Client: A methionine on a target helix sits in this site, beside an exposed strand edge. The target is an SCP domain-containing protein from Mycobacterium, and the design is a 69-residue minibinder.

Target sequence: MYSGVNQLRQGCGPITDDPRLTEAAQRHADDMLRSGVSGHIGSDGSSPQARIAQAGYRSRSTGEIVFWGTGSAANPREALDMWMQSPPHRAIILNCAFNAGGFATARDGNKMTVVGDFAAS

Starting binder: MDEYSYRVEVSEDDHYPGYPWRAVVILRRRRPGESVDDKQGSDDRYRSRAEAERFGLRLAARRLRRALR

Backbone model:
């Protein structure tokens, strides 16, 4: 996931991995897999910014992208393609103000969930 | 020989006031004696059913083209 996103961002520079953003992303990816939520709001009502803050990362500018897929759709290529066809997600991925990121996946035997959290540090 | 078709399911998700519509893209792969649906979705939400359907169908067409390559 990281390499695919950074290839797309060649016009504005790479995102640096931050373990706190990855922790927030993993929490939501796991939640999506277990609970079946499919948007930004977690099963506990948490927002992306709340999860990021609870992981210890402080920023006033954040973005989040979310994907789920089953079977042949359970792969990172499908996530990137779906996001790049969506103007709001493309805007997050290509936002040059973001310089920190965290990507996480959760997977059972057939389903994959993916979360990417972005921040300006 | 695999047969492929796609469809888009649109539904309401009341967690997003003003943007209640979501799309799930479904690729069906059919073999003799077997039919498997592979599904995908995102955090995209839309103001209308028609908008959700339009985005979903575009993504479905792209998904199908990759499956046929």
């Amino acid at each position: 996931m990281y390499s695919g996103v950074n290839q797309l961002r060649q016009g504005c520079g790479p995102i640096t991995d931050d373990p706190r953003l990855t922790e927030a992303a993993q929490r939501h990816a796991d939640d999506m897999l277990r609970s079946g939520v499919s948007g930004h709001i977690g099963s506990d009502g948490s927002s992306p910014q709340a999860r990021i803050a609870q992981a210890g990362y402080r920023s006033r500018s954040t973005g989040e992208i979310v994907f789920w897929g089953t079977g042949s759709a359970a792969n990172p290529r499908e996530a990137l393609d779906m996001w790049m066809q969506s103007p709001p997600h493309r805007a997050i991925i290509l936002n040059c103000a973001f310089n920190a990121g965290g990507f996480a996946t959760a997977r059972d035997g057939n389903k994959m969930t993916v979360v990417g959290d972005f921040a300006a540090s | 020989m695999d047969e492929y078709s796609y469809r888009v399911e649109v539904s309401e998700d009341d967690h997003y006031p003003g943007y209640p519509w979501r799309a799930v893209v479904i690729l069906r792969r059919r073999r003799p004696g077997e039919s498997v649906d592979d599904k995908q979705g995102s955090d995209d939400r839309y103001r209308s059913r028609a908008e959700a359907e339009r985005f979903g169908l575009r993504l479905a067409a792209r998904r199908l083209r990759r499956a046929l390559r």

How do they meet?

Consultant: That methionine is M82. The binder's third strand pairs with the target backbone at W68 and T70, while the binder's helix faces target E78, D81, M82 and Q85. All structures and binding effects here are computed, and only experiments could confirm them.

Client: What does L59->I do in the binder's helix?

Consultant: The modelled interface improves, and this mutant becomes the template, the design on which further substitutions are made. Isoleucine rests against target M82 and Q85 just as leucine does, and binder R62 now also lies against target D81. The branched side chain may fit this surface better while keeping its hydrophobic character.

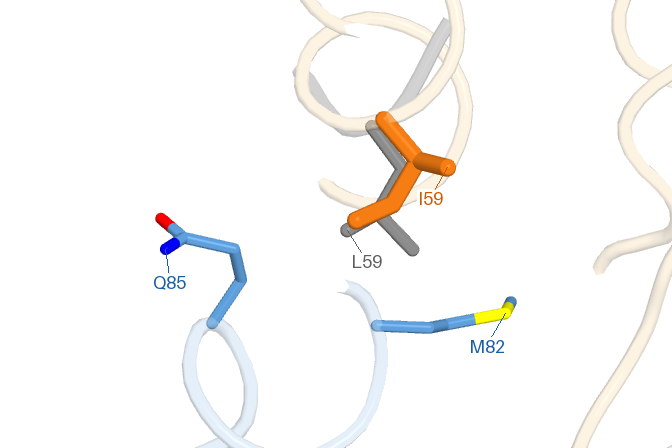
L59->I beside target M82 and Q85, with the old side chain gray, the new one orange and target residues blue. In every panel, a dashed line is a polar contact in that particular model; the text goes by what most predictions agree on, which may be fewer bonds.

Client: And S48->T, in a binder loop?

Consultant: Predicted binding is about the same, so the template keeps serine. Neither residue makes lasting contact with the target, which leaves the extra methyl group little to contribute.

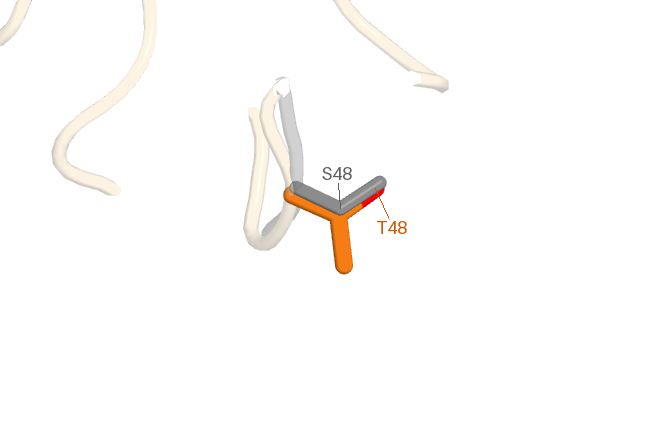
S48->T, with no target residue near enough to draw.

Client: What about Q40->V, on the binder's third strand?

Consultant: It is predicted to bind far more weakly. Glutamine lies against target F67, A73 and M82, whereas valine loses A73, and binder R63 no longer rests against target E78. Valine is usually comfortable in a strand, but here it seems too short.

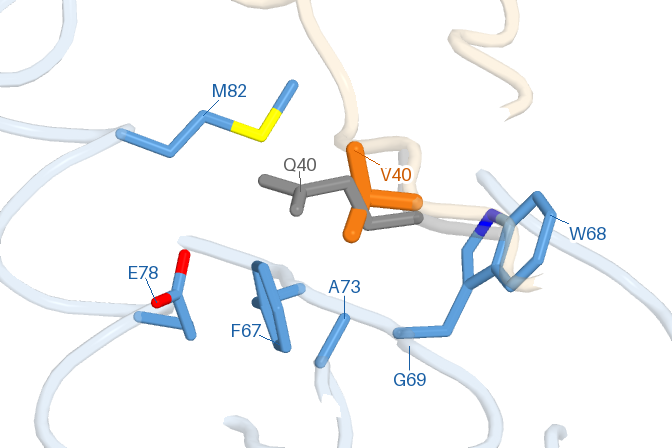
Q40->V with target F67, A73, E78 and M82.

Client: How does D44->Y fare, in the loop after that strand?

Consultant: The modelled interface deteriorates. Aspartate hydrogen-bonds to target S86 and H89. Tyrosine still touches H89 but forms neither bond, suggesting that an aromatic surface cannot replace a well-placed carboxylate here.

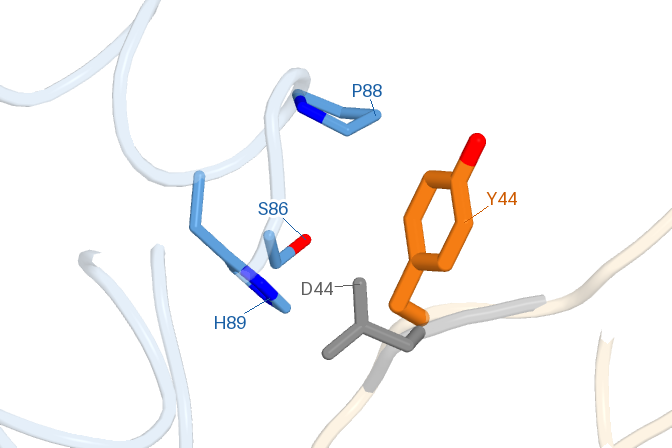
D44->Y near target S86, P88 and H89.

Client: Back on the third strand, what happens with S42->K?

Consultant: This substitution is predicted to diminish binding sharply. Serine touches target M82, and lysine reaches W83 and H89 as well. However, binder D43 loses its hold on target V66, including a hydrogen bond, and binder D38 loses contact with target T70. Accommodating a long, charged side chain probably disturbs the strand on both sides.

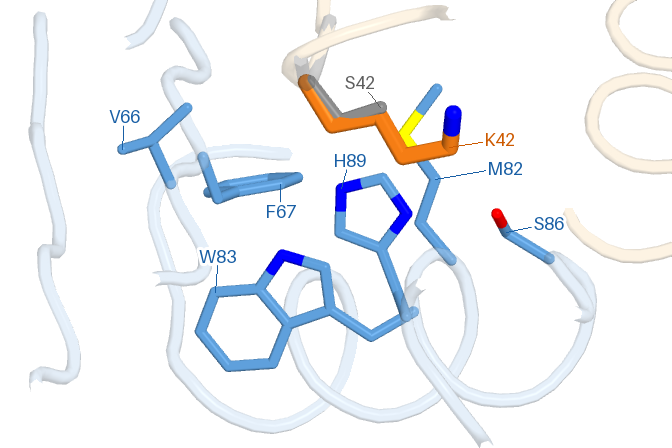
S42->K among target V66, M82, W83 and H89.

Client: And the neighbouring loop substitution, D43->G?

Consultant: That mutant is predicted to bind more tightly and becomes the template. Aspartate hydrogen-bonds to target H40, H89 and the V66 backbone. Glycine gives up those side-chain interactions and bonds to V66 backbone to backbone, while binder Y16 gains contact with target G39 and I41, including a hydrogen bond to the I41 backbone. Removing the side chain may let the strand pairing extend.

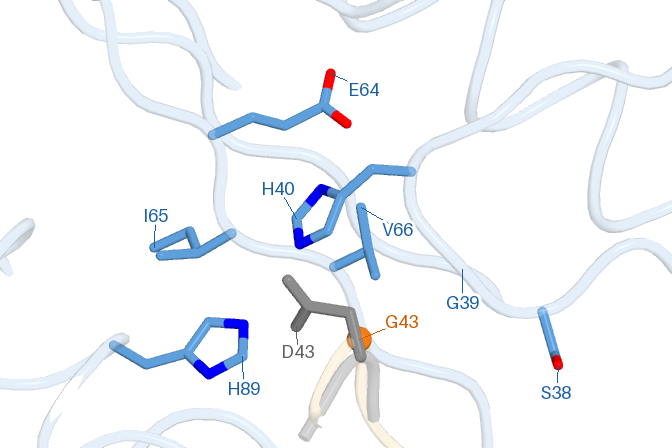
D43->G beside target G39, H40, V66 and H89.

Client: What is the effect of F55->L in the binder's helix?

Consultant: Binding is predicted to be weaker. In the template, phenylalanine spreads across target M82, Q85 and S86, but leucine only grazes Q85. Both are hydrophobic, so the breadth of the ring is the likely difference.

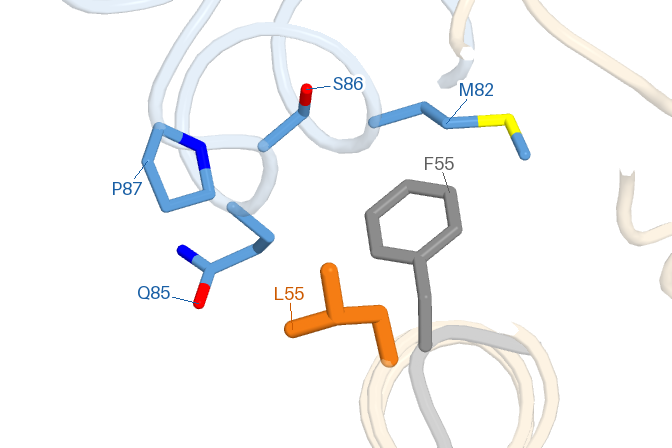
F55->L facing target M82, Q85 and S86.

Client: How about Q40->W on the third strand?

Consultant: The modelled interface deteriorates. Tryptophan keeps glutamine's contacts with target F67, A73 and M82 and adds a hydrogen bond to E78. Yet binder R63 stops nestling against E78, and binder D44 against target H89. Valine also costs that R63 contact, so glutamine may offer enough reach without disturbing its neighbours.

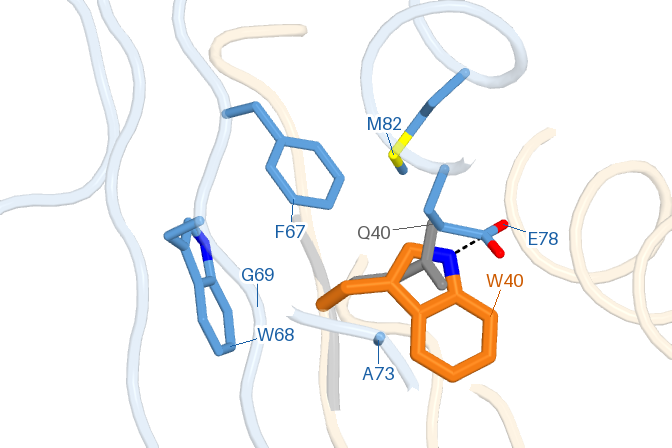
Q40->W with target F67, A73, E78 and M82.

Client: What does S42->T do on the same strand?

Consultant: Predicted binding is essentially unchanged, and serine stays. Threonine touches target M82 as serine does. The backbone bond between binder G43 and target V66 disappears, along with some packing by binder D44 and R62, so the contacts alone do not explain the neutral result.

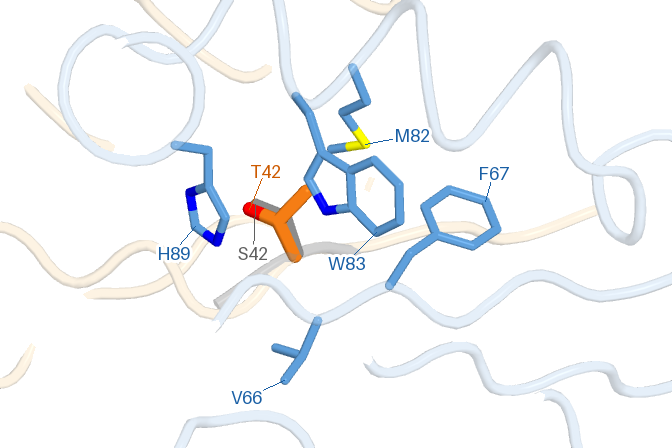
S42->T near target V66, F67 and M82.

Client: And R63->P, in the binder's helix?

Consultant: The modelled interface deteriorates severely. Arginine forms a salt bridge with target E78 and a hydrogen bond to S72, while proline holds on to nothing. Binder Q40 and R62 pick up interactions with E78, but binder R66 loses its salt bridge to target D81. Proline lacks a backbone amide hydrogen and may also distort the helix.

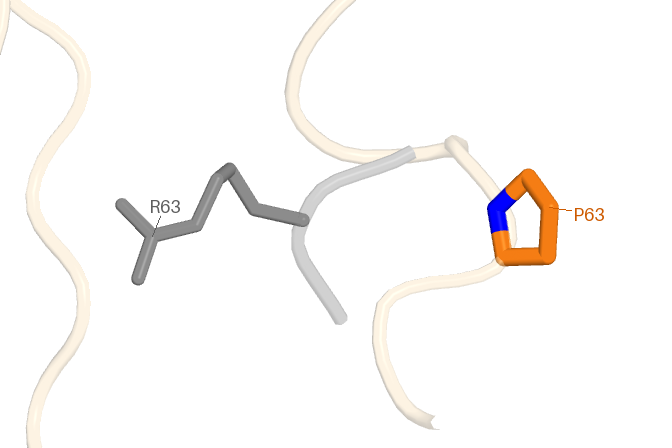
R63->P, with the old binder laid onto the new pose and no target residue near enough to draw.

Client: What about R62->F, one residue earlier?

Consultant: It is predicted to diminish binding. Arginine lies along target D81 and Q85 and pairs its charge with D81. Phenylalanine merely touches D81, and binder R66 now sits near the similarly charged target R77. A neutral ring appears to be a poor partner for this acidic spot.

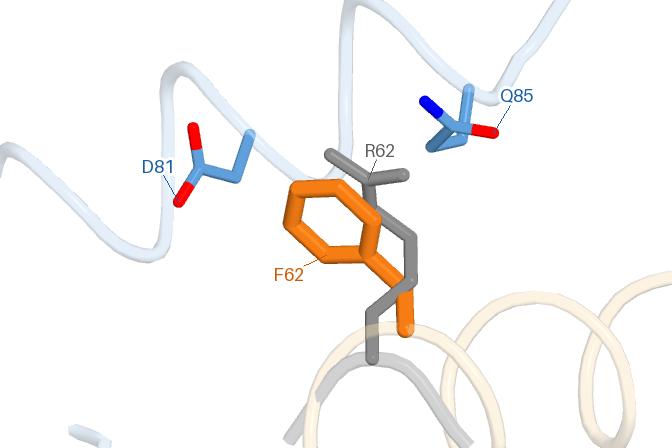
R62->F beside target D81 and Q85.

Client: How does the third strand take S42->L?

Consultant: This mutant is predicted to bind more weakly. Leucine adds target F67, W83 and H89 to serine's contact with M82, while binder R62 loses its packing against target D81. With threonine tolerated and lysine much worse, I infer that space is limited and that charge may add a further cost. Touching more of the target need not mean fitting it better.

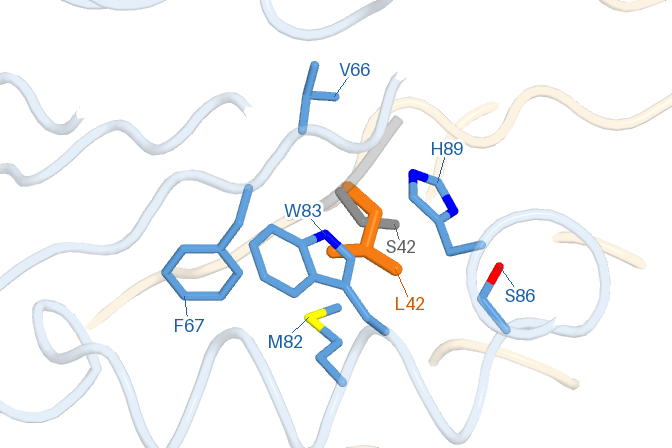
S42->L among target F67, M82, W83 and H89.

Client: What follows from R63->E in the helix?

Consultant: Much weaker binding is predicted. Arginine's salt bridge to target E78 and hydrogen bond to S72 vanish, and glutamate puts a negative charge next to E78. Glutamate suits helices, unlike proline, so the two mutants together point to the value of arginine's own interactions.

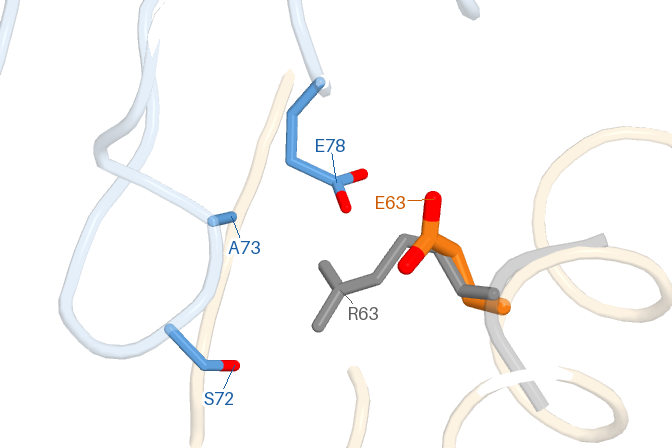
R63->E with target S72, A73 and E78.

Client: And D44->K, in the loop after the third strand?

Consultant: The substitution is predicted to diminish binding. Lysine lies against target P88 and H89 but lacks aspartate's hydrogen bonds to S86 and H89. Tyrosine loses the same bonds, which suggests that this position needs a short hydrogen-bond acceptor.

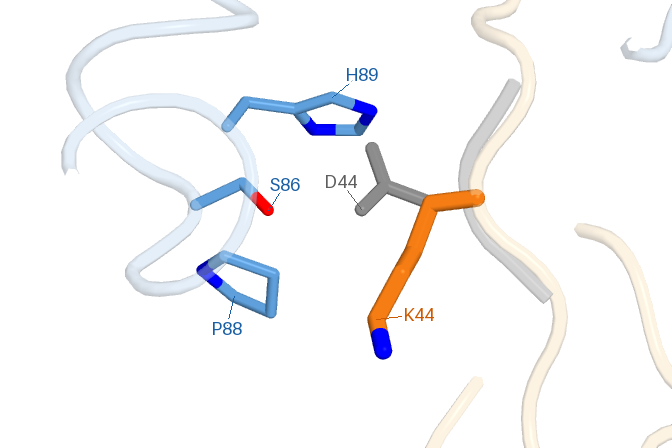
D44->K near target S86, P88 and H89.

Client: What does Y6->V do on the binder's first strand?

Consultant: It is predicted to boost binding, and this mutant becomes the template. Neither tyrosine nor valine has a persistent target contact, so the contacts offer no explanation. Valine favors strands and might help the binder's own fold, but that is conjecture.

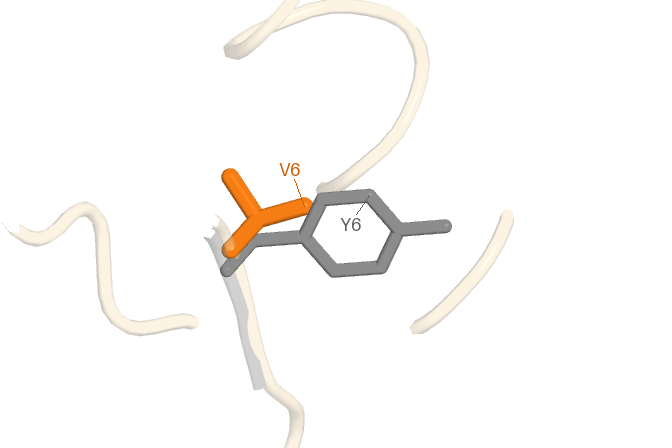
Y6->V, with no target residue close enough to show.

Client: How about Y46->F, in a binder loop?

Consultant: The modelled interface holds steady, and the template keeps tyrosine. Neither ring engages the target consistently, so the hydroxyl group seems to matter little.

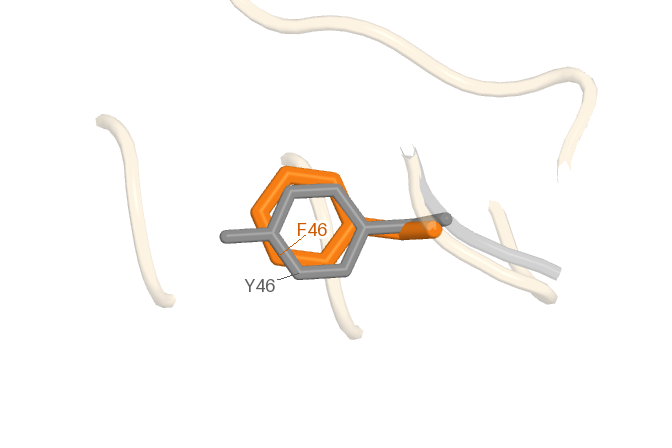
Y46->F, with no target residue within drawing range.

Client: Which design comes out best overall?

Consultant: The one carrying Y6->V/D43->G/L59->I, which is predicted to bind far more tightly than the starting binder and has a confidently modelled interface.

Final binder: MDEYSVRVEVSEDDHYPGYPWRAVVILRRRRPGESVDDKQGSGDRYRSRAEAERFGLRIAARRLRRALR

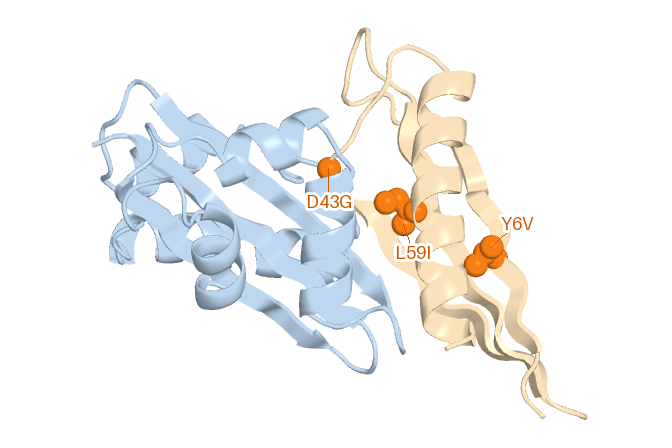
The whole final complex, with the target pale blue, the binder pale orange and side chains that differ from the start as orange spheres.

Client: So what does this target want from a binder?

Consultant: The predictions favor a strand that pairs with the target's exposed backbone, with binder K39, G41 and G43 bonding to target T70, W68 and V66. Along that stretch of the binder, they prefer glutamine at 40 to valine or tryptophan, a small serine or threonine at 42, and glycine over aspartate at 43. Aspartate at 44 then supplies hydrogen bonds to target S86 and H89.

On the binder's helix, they favor a broad aromatic ring at 55 and isoleucine at 59 to cover target M82 and Q85. Arginines at 62 and 63 complement the acidic target residues D81 and E78. Binder R66 joins that charged patch, though no mutant tests it. Away from the interface, valine is preferred to tyrosine at binder position 6.

The predictions argue most strongly against valine at 40, lysine at 42, and proline or a negative charge at 63. They also discourage bulky hydrophobic residues at 40 and 42, shrinking the ring at 55 to leucine, and trading the polar interactions at 44 or 62 for simple surface contact.